Designing a minibinder against CheW

The target is CheW from Desulfovibrio, a chemotaxis protein that couples chemoreceptors to the kinase CheA; the sequence used may cover just one domain.

Target sequence: MNSDDHSPTGMVQFGTFYLEGQLFGVDILRMREILLPQAMTQVPRATREMEGVINLRGQVIPVISLRQRLGIPRRPFDKRTRIINMEIDGMVVGFLVDAIGHVHRYARREINEPPVLYGGVETEAITGMVITEQGMLMVLDTARLISLDSLRNALDG

The site lies across several strands, a short helix and adjoining loops. It mixes hydrophobic side chains, such as Ile28, Ile34 and Val103, with charged ones, such as Arg32, Glu33 and Arg82.

Starting binder, 68 residues: PSSALETIFSDEEVLSAYLEDGEAYVELSDSDGNVREVLLEDIDEDLVPPDDEEMRFIFELFKERLKQ

Co-folded model of the target and the binder:
């Protein structure tokens, strides 16, 4: 009767970036701003992934290390390091990345199941992958990148 | 060494690019730390160097966001 076929019906566009030479992407509609790293203010109850906060045009933006979130060791910033501000459930959150990539476009049917483990650690935020000319694009679900409750607790301390 | 930080404003560095009130902006800083904002639509995309990956990403990102 009714097929449970979830055939893709449209194109998905990804803003992409690098972490440890691996290409990652998020739905481009979640990306709000790209900026150079700024001096960050430490907060008393920061999680392991939290770098601090920045004041951006009067708005306090928490900044998260995507490396730490995905189990990749931190590295010193260099000239390619960027903060990408993304909207997650009405909150703007900054994410440190090694470098920006390009905008990629794929049909939903081209998005495969994610690997079971990525680097032996956390795969919950990785919800898909696409095979590209340069290797694999790992698709991230922004809603799974951070806990908004944890960020709010860190900011309240 | 990439020319990713190089822009059509060769003595300036891109500090940020963002969308606000239906317009896309780029913040530029000169070597003295003076900051100015320009509308993305006022930057001629054809004058962006082919190897300026950051500006090309900015154009691509915000062209798609402004359509929606």
């Amino acid at each position: 009767m009714n097929s449970d076929d979830h055939s893709p019906t449209g194109m998905v566009q990804f803003g992409t970036f690098y972490l440890e030479g691996q290409l990652f992407g998020v739905d481009i509609l979640r990306m709000r701003e790209i900026l150079l790293p700024q001096a960050m203010t430490q907060v008393p109850r920061a999680t392991r992934e939290m770098e601090g906060v920045i004041n951006l045009r009067g708005q306090v933006i928490p900044v998260i290390s995507l490396r730490q979130r995905l189990g990749i060791p931190r590295r010193p910033f260099d000239k390619r390091t960027r903060i990408i501000n993304m909207e997650i459930d009405g909150m703007v959150v900054g994410f440190l990345v090694d470098a920006i990539g390009h905008v990629h476009r794929y049909a939903r049917r081209e998005i495969n199941e994610p690997p079971v483990l990525y680097g032996g650690v956390e795969t919950e935020a990785i919800t898909g992958m696409v095979i590209t000319e340069q290797g694999m694009l790992m698709v991230l679900d922004t809603a799974r990148l951070i806990s908004l409750d944890s960020l709010r607790n860190a900011l309240d301390g | 060494p990439s020319s990713a930080l190089e822009t059509i404003f060769s003595d300036e560095e891109v500090l940020s690019a963002y969308l606000e009130d239906g317009e896309a902006y780029v913040e530029l800083s000169d070597s003295d730390g003076n900051v100015r904002e320009v509308l993305l639509e006022d930057i001629d995309e054809d004058l962006v160097p082919p190897d300026d990956e950051e500006m090309r990403f900015i154009f691509e990102l915000f062209k798609e966001r402004l359509k929606q």

The binder began with its first strand paired to the target backbone at Ile34 and Leu36, and its helix lying across the neighbouring surface. All structures and binding outcomes here are computer predictions, and none was measured.

Round 1. Tyr18→Asp, in the binder's strand, was predicted to impair binding severely. The tyrosine had rested against target Glu33 and Arg57, whereas the variant could not be placed reliably. A short carboxylate probably gives up that packing while bringing negative charge near Glu33. The starting design stayed.

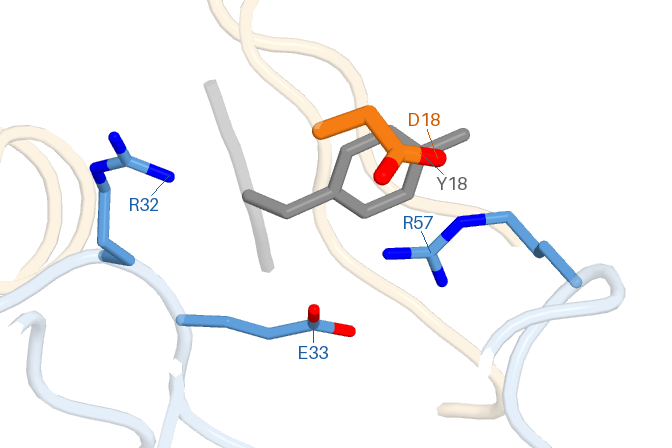
Tyr18→Asp laid onto the earlier pose near target Arg32, Glu33 and Arg57, with the old side chain gray, the new one orange and target residues blue. The close-ups each come from a single predicted structure, whose polar contacts are dashed; a bond that most other predictions lack is treated as absent in the text.

Round 2. With Ala17→Met, the modelled interaction got weaker. The binder's alanine had made a backbone hydrogen bond to target Ile34, and with methionine no dependable binding mode emerged. A long side chain may not fit where the strands meet, and the swap was dropped.

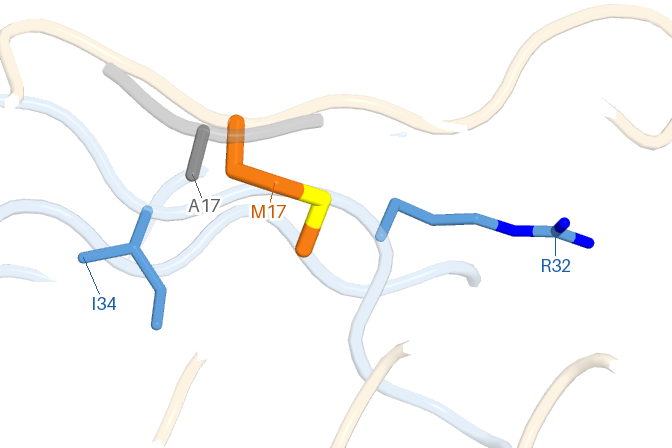
Ala17→Met beside target Arg32 and Ile34.

Round 3. Leu15→Ile, Tyr18→Arg and Glu53→Asp together scored above the starting design. Ile15 kept the backbone bond to target Leu36 and added packing against it; β-branched residues generally suit strands. Arg18 lay along target Glu33 and Arg57, despite sharing the latter's charge, while Asp53 lost the contact with target His102. Binder Leu19 gained a backbone bond to target Arg32, extending the strand pairing, and binder Phe62 reached the same arginine. Binder Glu60 traded its salt bridge with target Arg105 for a bond to the Val103 backbone. No single swap can be credited, and all three were carried forward.

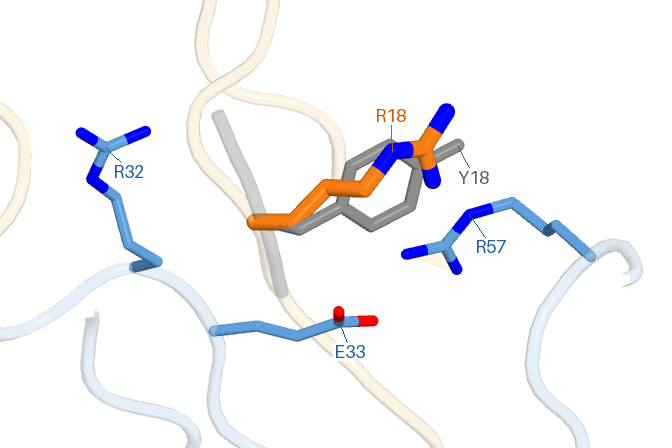
Tyr18→Arg with target Arg32, Glu33 and Arg57.

Round 4. Leu61→Val, in the binder's helix, was predicted to improve binding. Valine touched target Ile28 and Met31, as leucine had. Meanwhile binder Phe57 picked up target Met31 and binder Phe62 picked up Ile34, although binder Arg65 lost its hold on Ile28. The smaller side chain may have let the flanking rings settle closer. This became the best design so far.

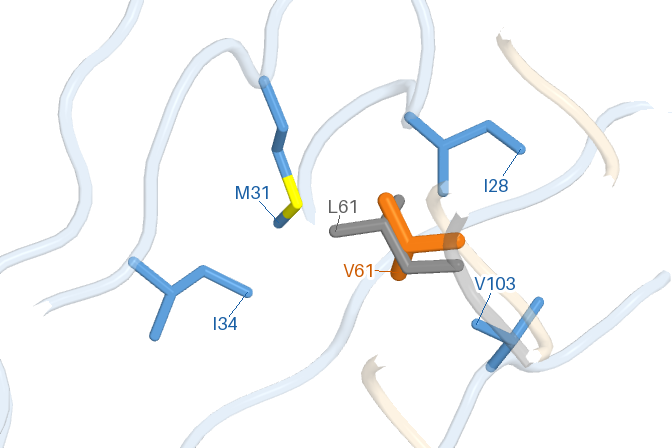
Leu61→Val among target Ile28, Met31, Ile34 and Val103.

Round 5. Ile15→Trp scored below the best design so far. Tryptophan preserved the backbone bond to target Leu36 and lay against both Leu36 and Gln38. That extra contact does not explain the decline, but it shows that covering more surface need not help. Ile15 stayed.

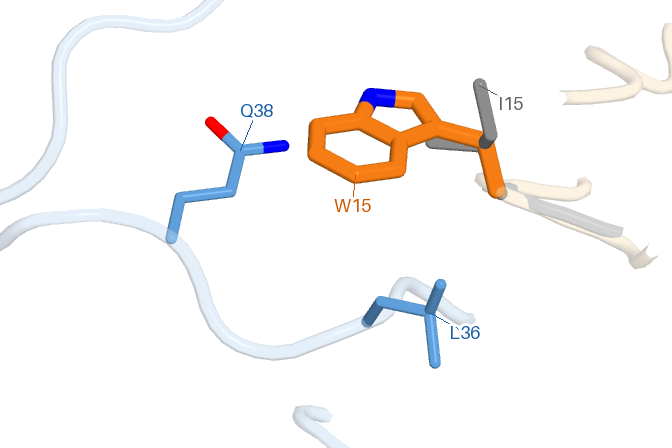
Ile15→Trp next to target Leu36 and Gln38.

Round 6. For Leu19→Ile with Phe62→Leu, the predicted effect was strongly negative. Binder position 19 lost its backbone bond to target Arg32 and only grazed that residue. Leu62 made no lasting contact where the phenyl ring had covered target Arg32 and Ile34. Either loss could account for the result, and neither swap was kept.

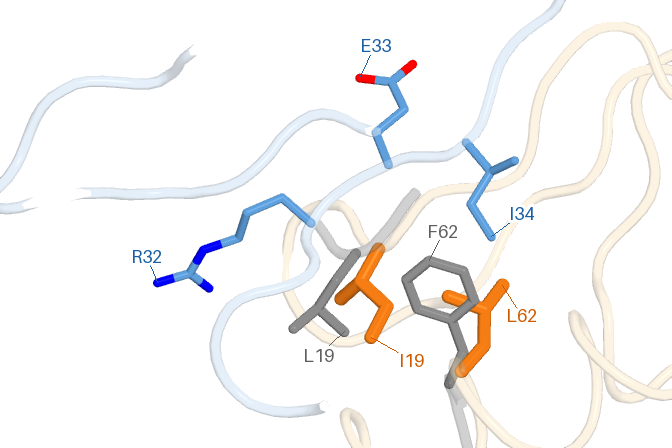
Phe62→Leu and Leu19→Ile near target Arg32, Glu33 and Ile34.

Round 7. Asp51→Glu and Asp53→Glu left predicted binding essentially unchanged. Binder position 51, in a loop, stayed clear of the target. Asp53 had by now come to touch target His102, and glutamate merely brushed His102 and Ile100. Side-chain length seemed to matter little at this edge, and both aspartates remained.

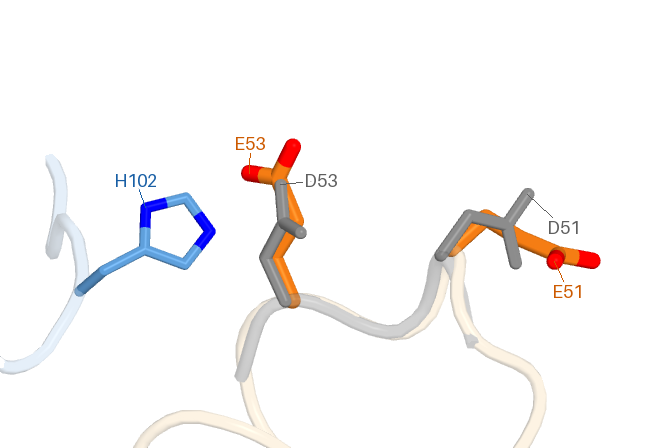
Asp53→Glu and Asp51→Glu, with target His102.

Round 8. Ala17→Leu made the modelled interaction much weaker. As with methionine, a complex with a backbone bond to target Ile34 gave way to an uncertain placement. Crowding at the paired strands was again the likely cause, and alanine was retained.

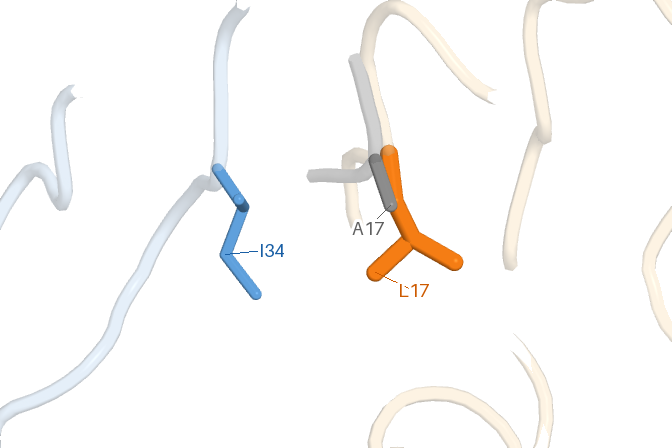
Ala17→Leu beside target Ile34.

Round 9. Glu60→Arg combined with Phe62→Met was expected to hurt binding badly. Arg60 still touched target Val103 but lost the hydrogen bond to its backbone, plausibly because arginine cannot replace a carboxylate as an acceptor. Met62 only skimmed target Arg32 and no longer reached Ile34. Their separate effects are unknown, and both were discarded.

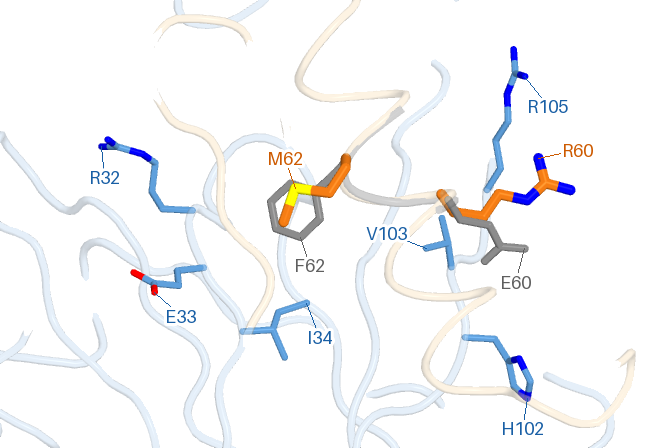
Glu60→Arg and Phe62→Met with target Arg32, Glu33, Ile34, His102, Val103 and Arg105.

Round 10. Ile15→Met and Ser16→Asn were predicted to impair binding. Met15 kept the backbone bond to target Leu36 and leaned against it, while Asn16 added target Glu33 to serine's contact with Leu35. These contacts offer no clear explanation, though binder Arg65 now sat near the like charge of target Arg32. The pair was set aside.

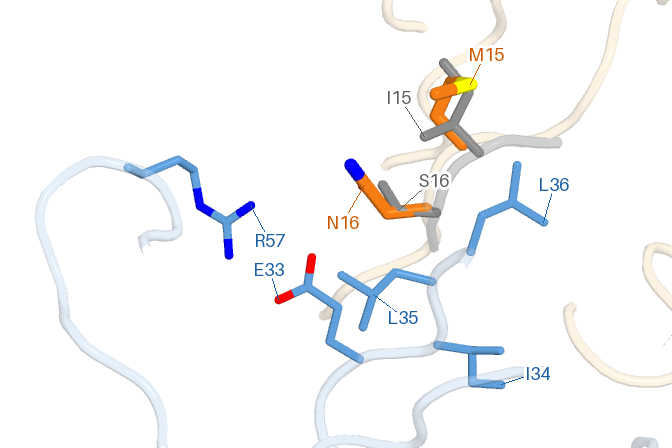
Ile15→Met and Ser16→Asn alongside target Glu33, Ile34, Leu35, Leu36 and Arg57.

Round 11. Leu19→Gln with Glu64→Lys scored far below the best design so far. Leu19 had been paired with the target's Arg32 backbone, and Glu64 had hydrogen-bonded to target Gln13 while touching Ile28. The variant had no trustworthy position on the target. Lysine may be repelled by nearby target Arg105, but the strand swap could equally be responsible. Neither went forward.

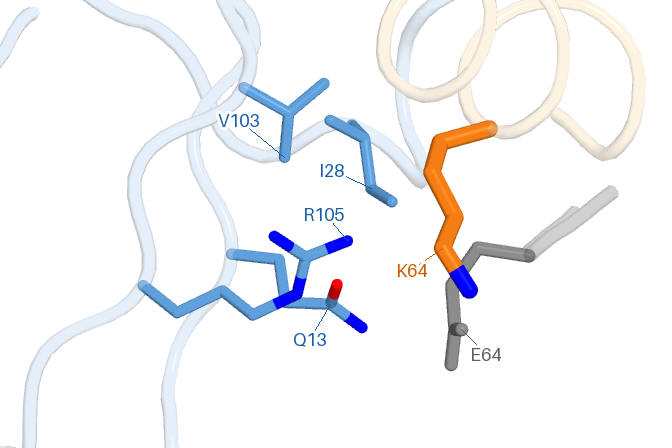
Glu64→Lys laid onto the earlier pose, with target Gln13, Ile28, Val103 and Arg105.

Round 12. The predicted effect of Ser10→Glu was neutral. Neither residue in this binder loop made consistent contact with the target, so the new charge apparently had nothing to act on. The best design so far was unchanged.

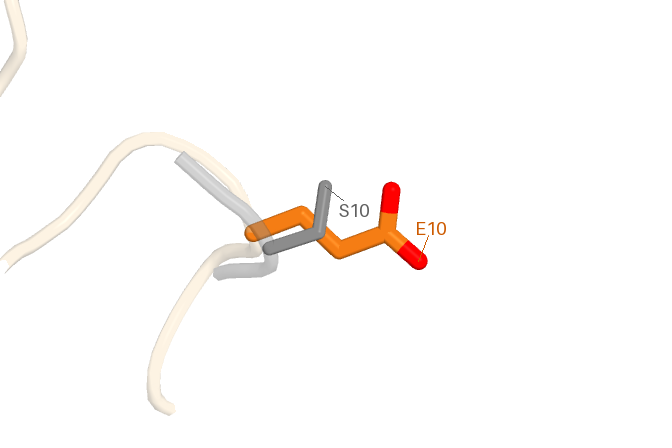
Ser10→Glu, with no target residue close enough to draw.

Round 13. Ala17→Met, now tried on the best design so far, was predicted to impair binding sharply. Once again, the pairing with target Ile34 was replaced by an unreliable placement. The swaps accepted since round 2 had apparently made no room for methionine, and Ala17 stayed.

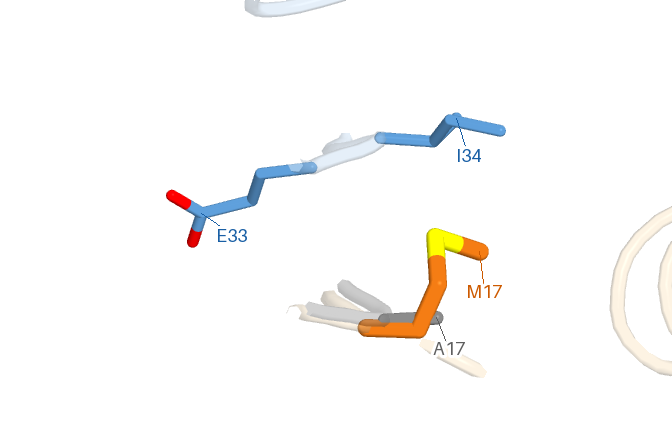
Ala17→Met near target Glu33 and Ile34.

Round 14. With Ser10→Glu and Glu54→Met, the modelled interaction got stronger. Glu10 remained away from the target and had been neutral alone, so the gain most likely came from Met54. Glu54 had formed a salt bridge with target Arg82 and touched Ile100; methionine instead nestled against target Ile34, Leu35 and Arg82. Binder Asp53 took over the salt bridge and the Ile100 contact, so hydrophobic packing seems to have been added without sacrificing the charge pair. Binder Arg56 also bonded to the target's Gly101 backbone, while binder Phe57 withdrew from target Gly15, Gly101 and His102. Both swaps were kept.

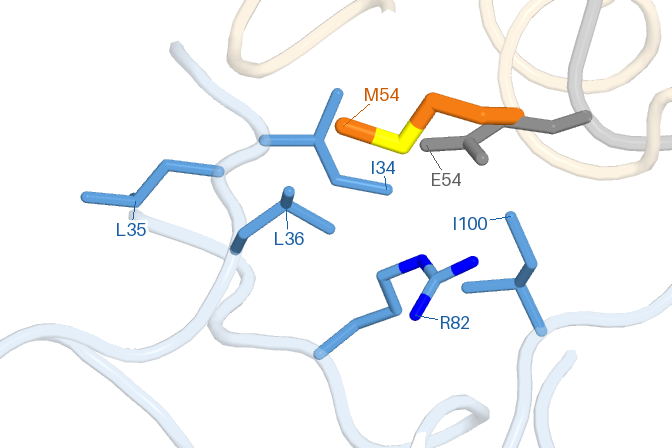
Glu54→Met among target Ile34, Leu35, Leu36, Arg82 and Ile100.

Round 15. Leu19→Glu and Ile58→Leu had a large negative predicted effect. Glu19 retained the backbone bond to target Arg32, but Leu58 lost isoleucine's contact with target Ile34. Binder Arg65 also came away from target Ile28 and Leu29. The helix may have seated less well, though the two swaps cannot be separated. Both were rejected.

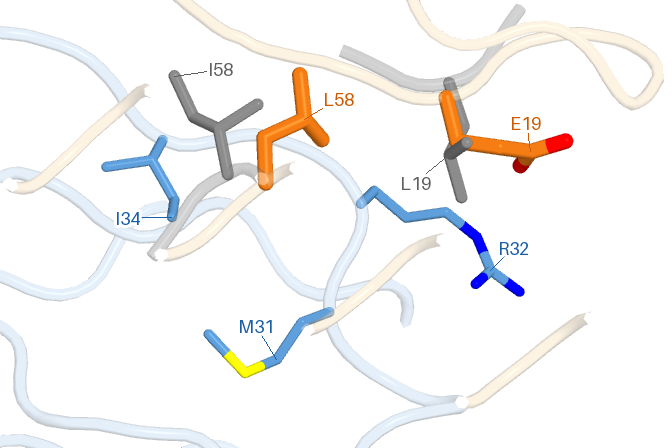
Leu19→Glu and Ile58→Leu with target Met31, Arg32 and Ile34.

Round 16. Arg18→His with Glu60→Phe was expected to hurt binding. His18 kept the contacts with target Glu33 and Arg57 and removed the like-charge pairing. Phe60 still touched target Val103 but could not reproduce glutamate's hydrogen bonds to that backbone and to His102. Binder Arg56 also lost its bond to target Gly101. The lost polar contacts are a plausible but unproven cause, and neither swap was adopted.

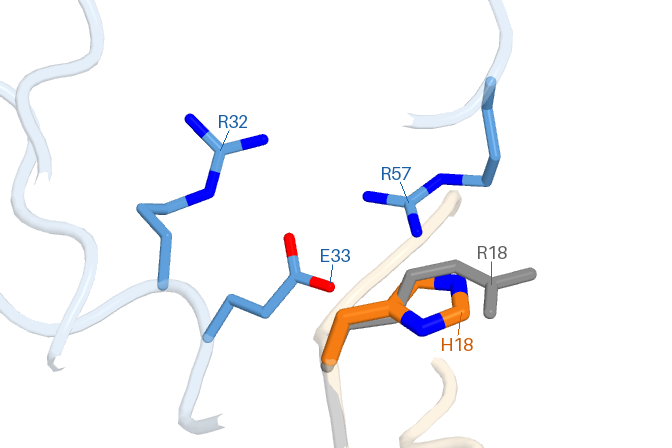
Arg18→His beside target Arg32, Glu33 and Arg57.

Round 17. Ala17→Ser made the modelled interaction far weaker. The backbone bond to target Ile34 survived, but binder Ile58 lost touch with Ile34 and binder Phe62 with target Glu33. Even a hydroxyl may be too much in this apparently tight, nonpolar spot. Alanine stayed.

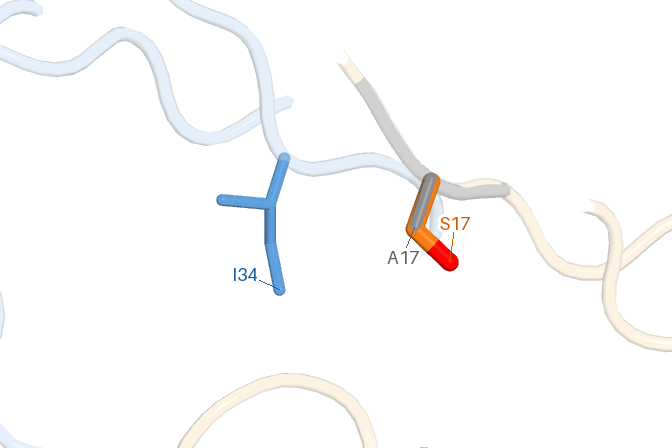
Ala17→Ser next to target Ile34.

The best design overall came from round 14 and carried Ser10→Glu, Leu15→Ile, Tyr18→Arg, Glu53→Asp, Glu54→Met and Leu61→Val. Its predicted binding was far stronger than the starting design's, and its interface was modelled with confidence.

Final sequence: PSSALETIFEDEEVISARLEDGEAYVELSDSDGNVREVLLEDIDEDLVPPDDDMMRFIFEVFKERLKQ

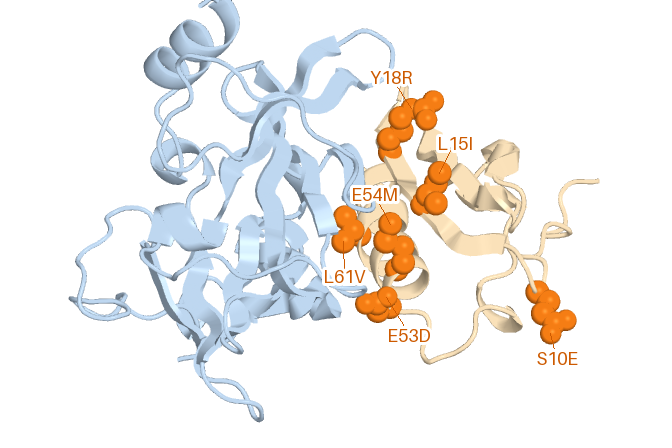
The final complex, with the target pale blue, the binder pale orange and side chains that differ from the start as orange spheres.

For this target, the predictions favor a binder strand that pairs through positions 15, 17 and 19 with the target backbone at Leu36, Ile34 and Arg32. On that strand they favor alanine at 17 over methionine, leucine or serine, and isoleucine at 15 over tryptophan. Position 18 accommodated tyrosine or arginine, while aspartate there is best avoided.

On the binder's helix, they favor hydrophobic cover for target Ile28, Met31, Ile34 and Leu35, supplied by Met54, Phe57, Ile58, a compact Val61 and Phe62. Around it they favor acidic residues: Asp53 facing target Arg82, Glu60 bonding to His102 and Val103, and Glu64 meeting Gln13 and Arg105. Binder Arg56 and Arg65 add hydrogen bonds to the target backbone.

Replacing binder Leu19, Ile58, Glu60, Phe62 or Glu64 always accompanied weaker predicted binding, though only in paired swaps, so the importance of each is less certain. Loop positions 10 and 51 appeared tolerant of the swaps tried.